Mutations in a nanobody designed against Sneathiella glutathione S-transferase

The target is glutathione S-transferase from Sneathiella: MSDTILVIGNKRYSSWSLRGWLAARLSGLDFTEVLVPLYRADTPERLKEVNPKAPPKVPSLLIGDNAIWDTLAICEYLAERFPEAKLWPEDTFTRAHARSVVAEMHSSFAALRDHIPMDLSKHLAYEAQPADVAADIARICEIWRQCRADYSAAGPYLFGQISVADVFFAPVLVRFHSRSIPLDDVCQAYFDTLWALLEFVDWRSAAEKEEWVITDYGPK

The starting nanobody, numbered sequentially, is: QVQLQQSGGGLVQAGGSLRLSCAASGRIPVNAVVGWFRQAPGKEREFVGGISLYRGLTTYADSVRGRFTISRDDAKATVYLQMNSLKPEDTAVYYCATASQDDGAVLPSDYRIWGQGTQVTVSS

This is the structural model for those sequences.
């Protein structure tokens, strides 16, 4: 059994857990996942029991007596630990651009985050979004179009080869899918490429099978 | 900017009931979690219960389960804490707060916006 543990939350709902898990899978790390149900009165206590050396948050990567929390910190650790996985682009300025895009996704898009939750159980018909949500969607699509124009020769992922930038946008695909957000041809091609990533397919399949999600799921 | 205005509270005999209100000004996020917390003198602030506005599900600390009920009125942008069968141990300042479901909403530090607090005193 692996001494390395990734602590994650509900696969249907936890965008940050998805990012940490995808990065760990793409890095080649051998790990055991520990799933803690979120949004319960005892969630903080359960997280403290599993992860006593870090804030009770997900995801957290536990390696022996060491804890790494915050998804971006986990991604940077994995990139240093497994340089052969090429989690960041090798070209210096391509890598700097990827980090800028990831930092923007990490810290921005509050309207989108607040009003279109990550929810793998939903695939609703499109409805027009409020101006601030629409602006967030438009900015994300602008980022996608620019990167695909600049890096398409290097491959079909955002910066060419799969990277942390794609990991950071994977939850956005779930948000967009959940409300059938219309995408132009360039953005749709990127969406389809990332949606078909085998590790992302594995996550979505596992989320569908989560037994305890049935007790949390109700009509809206 | 969203602000939370609390009301209700006061002095009540053991076994009695009170209802606290937490009214929001501005647009509450679709994925908001509204949590109720309490802090007795000399104690740490503790989670009492919460509601996920997106999922419509409530959860309660064991110490209040069956006695307290959280409800909402979307037209008034208000969440309520109905407290029944009150005990002297329920004496505390009660706070409502909001967080994003995206952020986990598991610790007081995850809650970004807090109401001003409401004193509840249960006499024996």
């Amino acid at each position: 059994m692996s001494d390395t543990i990734l602590v994650i939350g509900n696969k249907r709902y936890s965008s940050w857990s998805l990012r940490g898990w995808l990065a760990a899978r793409l890095s080649g790390l051998d790990f055991t996942e520990v799933l803690v149900p979120l949004y319960r009165a005892d969630t903080p206590e359960r997280l403290k029991e599993v992860n006593p050396k870090a804030p009770p948050k997900v995801p957290s990567l536990l390696i022996g007596d060491n804890a790494i929390w915050d998804t971006l910190a986990i991604c940077e650790y994995l990139a240093e630990r497994f340089p052969e996985a090429k989690l960041w682009p090798e070209d210096t300025f391509t890598r700097a651009h990827a980090r800028s895009v990831v930092a923007e996704m990490h810290s921005s898009f509050a309207a989108l985050r607040d009003h279109i939750p990550m929810d793998l159980s939903k695939h609703l018909a499109y409805e027009a979004q409020p101006a601030d949500v629409a602006a967030d969607i438009a900015r994300i699509c602008e980022i996608w179009r620019q990167c695909r124009a600049d890096y398409s020769a290097a491959g079909p992922y955002l910066f060419g080869q799969i990277s942390v930038a794609d990991v950071f946008f994977a939850p956005v695909l779930v948000r967009f899918h959940s409300r059938s957000i219309p995408l132009d041809d360039v953005c749709q091609a990127y969406f389809d490429t990332l949606w078909a990533l085998l590790e992302f397919v594995d996550w979505r399949s596992a989320a569908e099978k989560e037994e305890w999600v049935i007790t949390d799921y109700g009509p809206k | 900017q969203v602000q939370l205005q609390q009301s209700g509270g006061g002095l009540v005999q053991a076994g009695g009931s009170l209802r606290l209100s937490c009214a929001a000004s501005g647009r509450i996020p679709v994925n908001a979690v509204v949590g109720w917390f309490r802090q007795a003198p000399g104690k740490e602030r503790e989670f009492v219960g919460g509601i996920s506005l997106y999922r419509g599900l409530t959860t309660y600390a064991d110490s209040v389960r069956g006695r307290f009920t959280i409800s909402r009125d979307d037209a008034k942008a208000t969440v309520y804490l109905q407290m029944n069968s009150l005990k002297p141990e329920d004496t505390a300042v009660y706070y409502c707060a909001t967080a994003s479901q995206d952020d986990g909403a598991v610790l007081p530090s995850d809650y970004r916006i807090w109401g001003q607090g409401t004193q509840v005193t249960v006499s024996s």

All structures and binding changes are computed predictions, not measurements.

The first design changes the nanobody's L to W at position 53, L to H at 57 and L to W at 107. Of these, only L107 touches the target, at P44 and P56. Predicted affinity decreases. W107 keeps both contacts and H57 reaches target R40, but the nanobody shifts and its N31 loses hydrogen bonds to target R113 and D114, which may explain the decline.

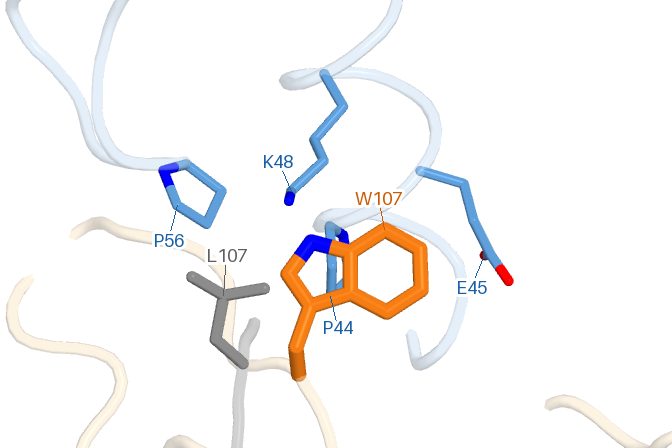
L to W at 107 near target P44 and P56, with the old side chain gray, the new one orange and target residues blue. In every panel, a dashed line is a polar contact in that particular model; only those that persist from model to model count as bonds in the text.

The second design changes R to F at position 55, V to I at 106 and D to A at 110. R55 lies against target Y13 and Y39, V106 grazes P44, and D110 forms a salt bridge with K57. Computed binding goes up, making this the incumbent. F55 adds target I214 and Y217, and I106 rests on P44. The added nonpolar contact probably outweighs the lost salt bridge.

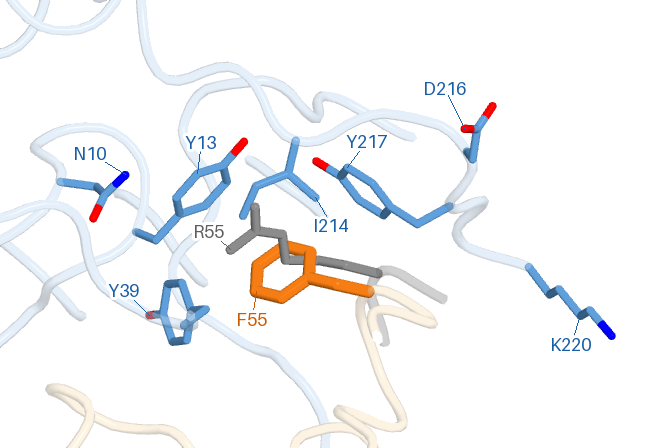
R to F at 55 with target Y13, Y39, I214 and Y217.

Next come V to S at position 30, Q to F at 101 and D to E at 103. V30 contacts target H115 and P117 and shares a backbone hydrogen bond with D114, Q101 meets Y39, and D103 has no steady partner. Predicted affinity is much lower. F101 adds target L38, but S30 trades nonpolar contact for hydrogen bonds and neighboring N31 loosens, a plausible source of the loss.

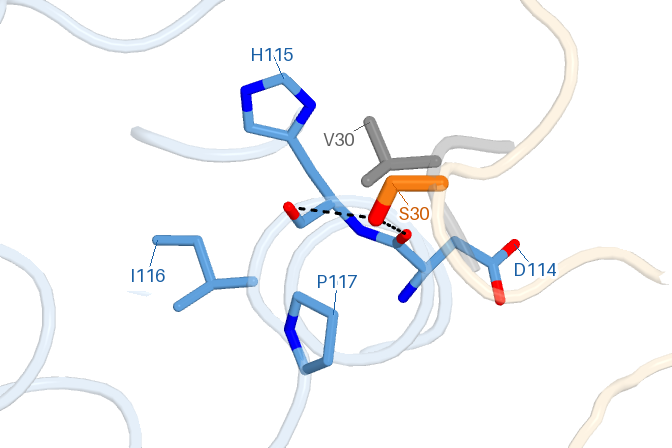
V to S at 30 with target D114, H115 and P117.

The fourth design carries P to N at position 29, Y to R at 54 and D to M at 103. P29 rests on target D114, Y54 contacts P117 and Y217 and hydrogen-bonds to D119, and D103 is unpaired. This is expected to be a far weaker binder. No reliable complex emerges, so the cause cannot be traced.

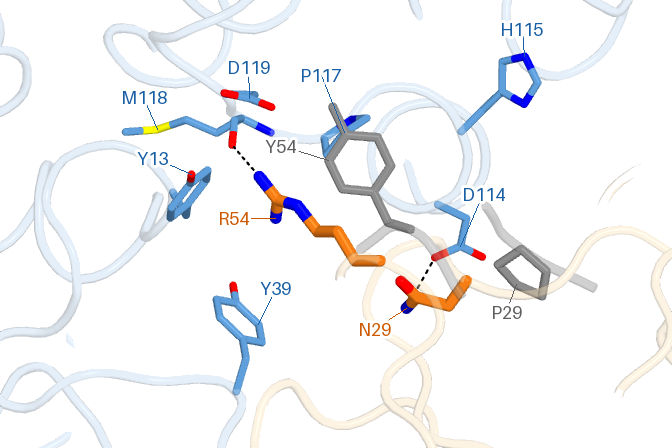
Y to R at 54 and P to N at 29 near target D114, P117 and D119.

The fifth design changes R to K at position 27, L to G at 57 and D to T at 103. R27 hydrogen-bonds to target H115 and pairs with D132, L57 touches I214, and D103 remains free. Computed binding goes down sharply, and the nanobody's placement is again uncertain. Lysine keeps the charge but may not reproduce arginine's hydrogen bonding.

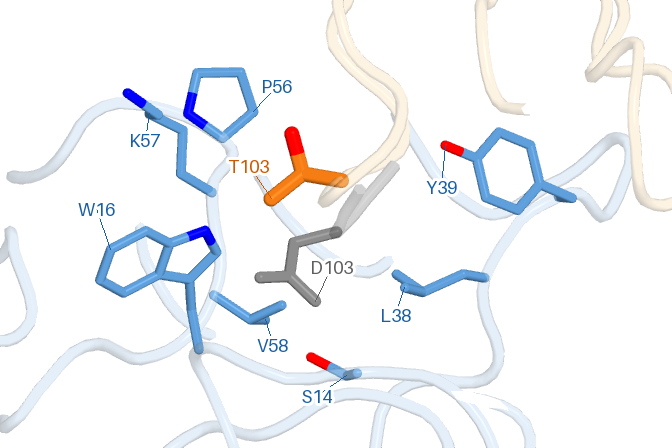
D to T at 103 near target S14, W16 and K57.

A single mutation follows, A to D at position 110, where the alanine has no steady contact. It is predicted to be beneficial and joins F55 and I106 in the incumbent. The salt bridge with target K57 returns, suggesting that the second design gained despite removing it.

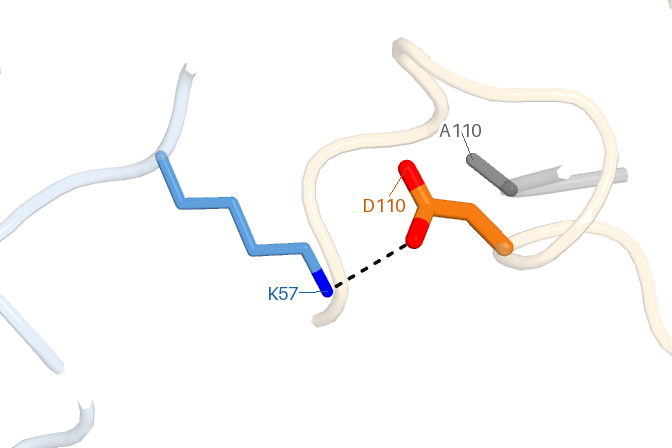
A to D at 110 with target K57.

The seventh design changes R to A at position 27, L to M at 57 and R to I at 112. R27 engages target H115, P130 and D132, L57 touches I214, and R112 has no steady partner here. Predicted affinity decreases greatly. M57 adds target R40, but A27 makes no lasting contact and the nanobody shifts. Losing the arginine's interactions is a likely contributor.

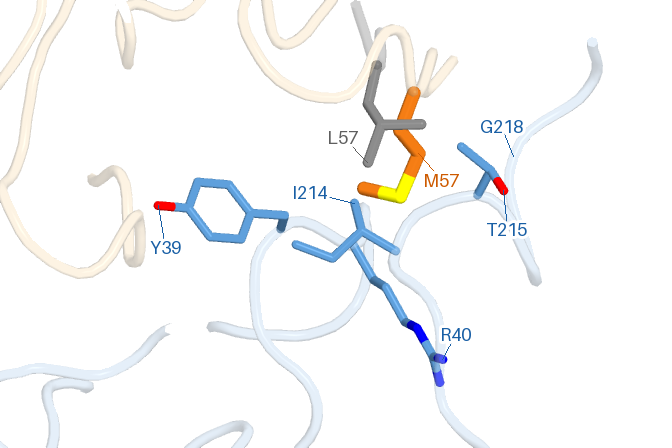
L to M at 57 near target R40 and I214.

The eighth design combines P to I at position 29, Y to M at 54 and D to N at 110. The original residues meet target D114, the P117 and D119 patch, and K57, respectively. The combination is predicted to be strongly deleterious. With no dependable structure, the effects of these three substitutions cannot be separated.

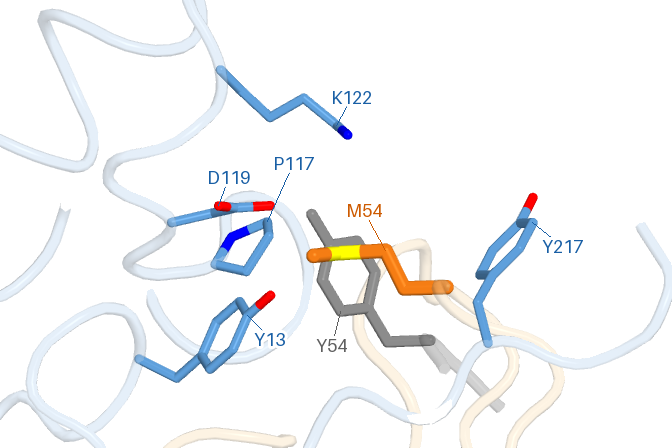
Y to M at 54 near target P117, D119 and Y217.

The ninth design changes R to Q at position 27, F to Y at 55 and D to L at 110. R27 and D110 pair with target D132 and K57, while F55 sits among Y13, Y39, I214 and Y217. Predicted affinity is far lower. Y55 keeps all four neighbors, whereas Q27 and L110 lose touch with the target, pointing to the two broken salt bridges.

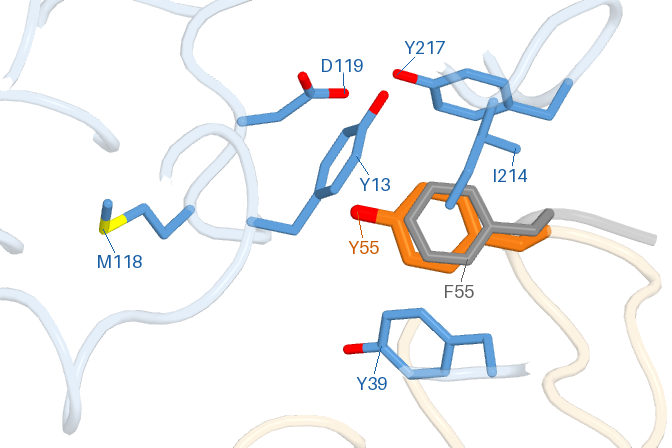
F to Y at 55 with target Y13, Y39, I214 and Y217.

The tenth design changes only L to F at position 57, where leucine contacts target I214. Computed binding goes down. F57 adds target Y39 and Y217, while nanobody Y54 loses Y217 and I106 loses P56. In this setting the larger ring may gain contacts at other residues' expense.

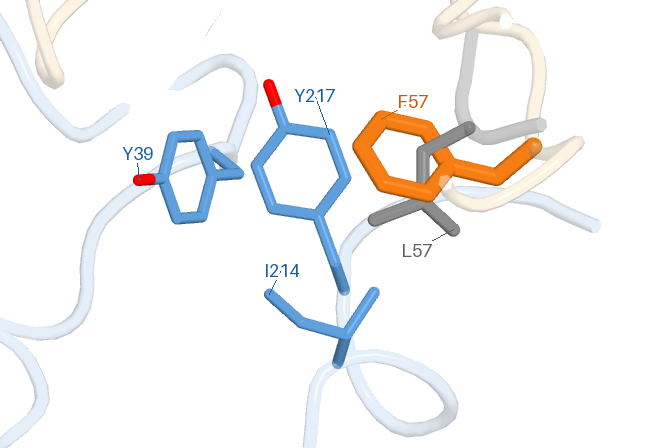
L to F at 57 with target Y39, I214 and Y217.

The eleventh design changes N to D at position 31, F to V at 55 and D to R at 102. N31 hydrogen-bonds to the backbone of target R113 and D114, F55 occupies the patch around Y13, and D102 pairs with R175. A much weaker binder is expected. The nanobody shifts, D31 disengages, V55 retains only target Y39 and I214, and R102 merely brushes W16. Repulsion may contribute, since D31 and R102 match the charges of target D114 and R175.

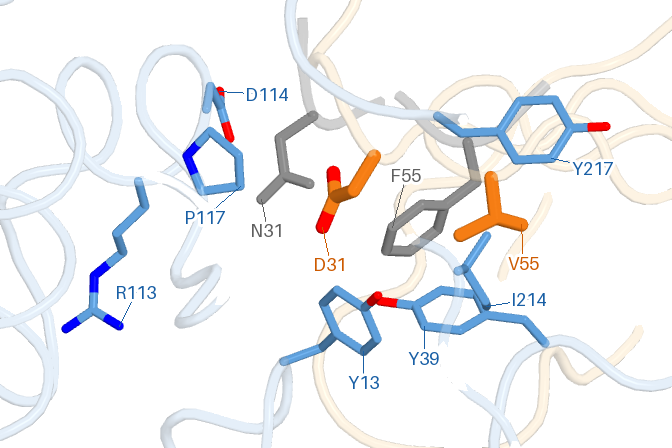
F to V at 55 and N to D at 31 near target Y13, Y39 and D114.

The twelfth design changes Y to R at position 54, F to L at 55 and S to T at 100. The two rings together cover target Y13, Y39, P117, D119, I214 and Y217, while S100 skims D114. Predicted affinity decreases steeply. In a shifted complex, R54 finds new hydrogen bonds but leaves target D119, and L55 loses I214 and Y217. This surface appears to prefer aromatic partners.

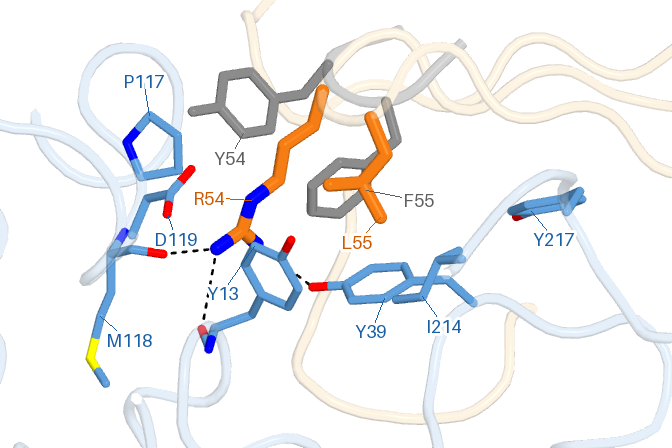
Y to R at 54 and F to L at 55 near target Y13, Y39 and D119.

The thirteenth design changes F to Y at position 55, L to F at 57 and Q to F at 101. F55 contacts target Y13, Y39, I214 and Y217, L57 meets I214, and Q101 meets Y39. Predicted affinity increases, and this becomes the incumbent. The nanobody repositions: Y55 touches target D119 and hydrogen-bonds to the M118 backbone, F57 covers Y13, Y39 and I214, and F101 lies against Y39. Each mutation appeared earlier in a design predicted to be weaker, F57 on its own, so they may cooperate, with F57 taking over contacts that Y55 vacates.

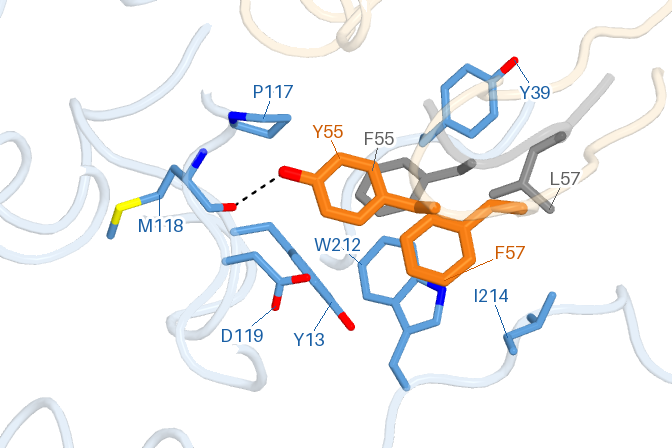
F to Y at 55 and L to F at 57 with target Y13, Y39, M118 and I214.

The fourteenth design changes R to S at position 27, I to T at 28 and V to W at 34. R27 holds target H115, P130 and D132, while I28 and V34 only graze H115 and Y39. Computed binding goes down substantially. None of the replacements makes steady contact, and nanobody Y55 loses target M118 and D119. The missing arginine is again a plausible cause.

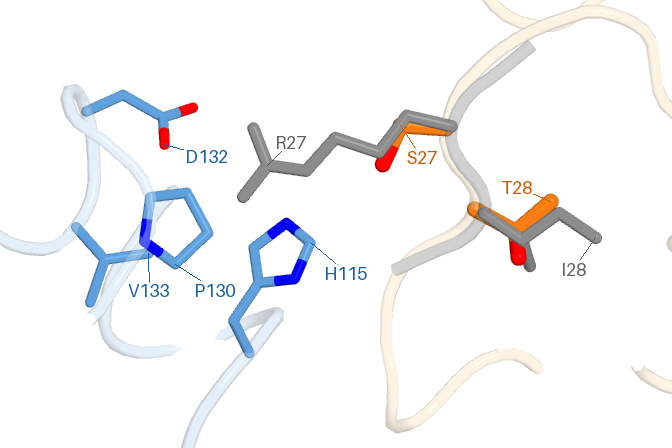
R to S at 27 and I to T at 28 near target H115, P130 and D132.

The best design overall is the thirteenth, which carries Y55, F57, F101 and I106 and has a confidently modelled interface. Its predicted affinity is far higher than that of the starting nanobody, and its sequence is: QVQLQQSGGGLVQAGGSLRLSCAASGRIPVNAVVGWFRQAPGKEREFVGGISLYYGFTTYADSVRGRFTISRDDAKATVYLQMNSLKPEDTAVYYCATASFDDGAILPSDYRIWGQGTQVTVSS

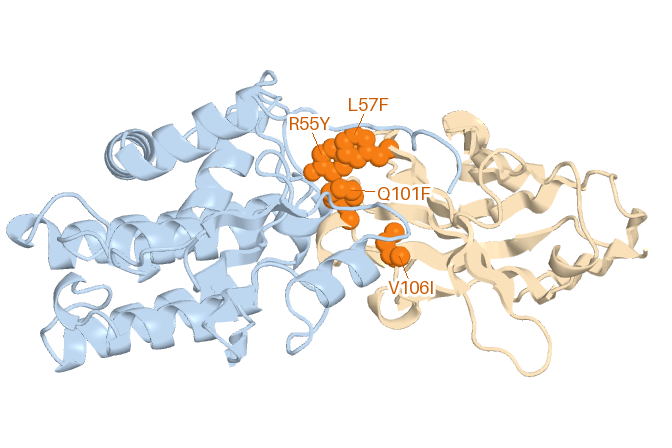
The final complex, with the target pale blue, the nanobody pale orange and side chains that differ from the start as orange spheres.

The predictions favor aromatic nanobody residues at 54, 55, 57 and 101, covering target Y13, Y39, P117, D119 and I214, with nonpolar I106 against P44. They also favor keeping P29, V30 and N31 along the target segment from R113 to P117, and three salt bridges: nanobody R27 to target D132, D102 to R175 and D110 to K57. Only the last of these is tested alone. Changes to avoid include enlarging position 57 to phenylalanine by itself, putting aliphatic residues at 55, and replacing R27 or Y54. Every design that replaces either residue is predicted to bind far more weakly, although each also carries other mutations.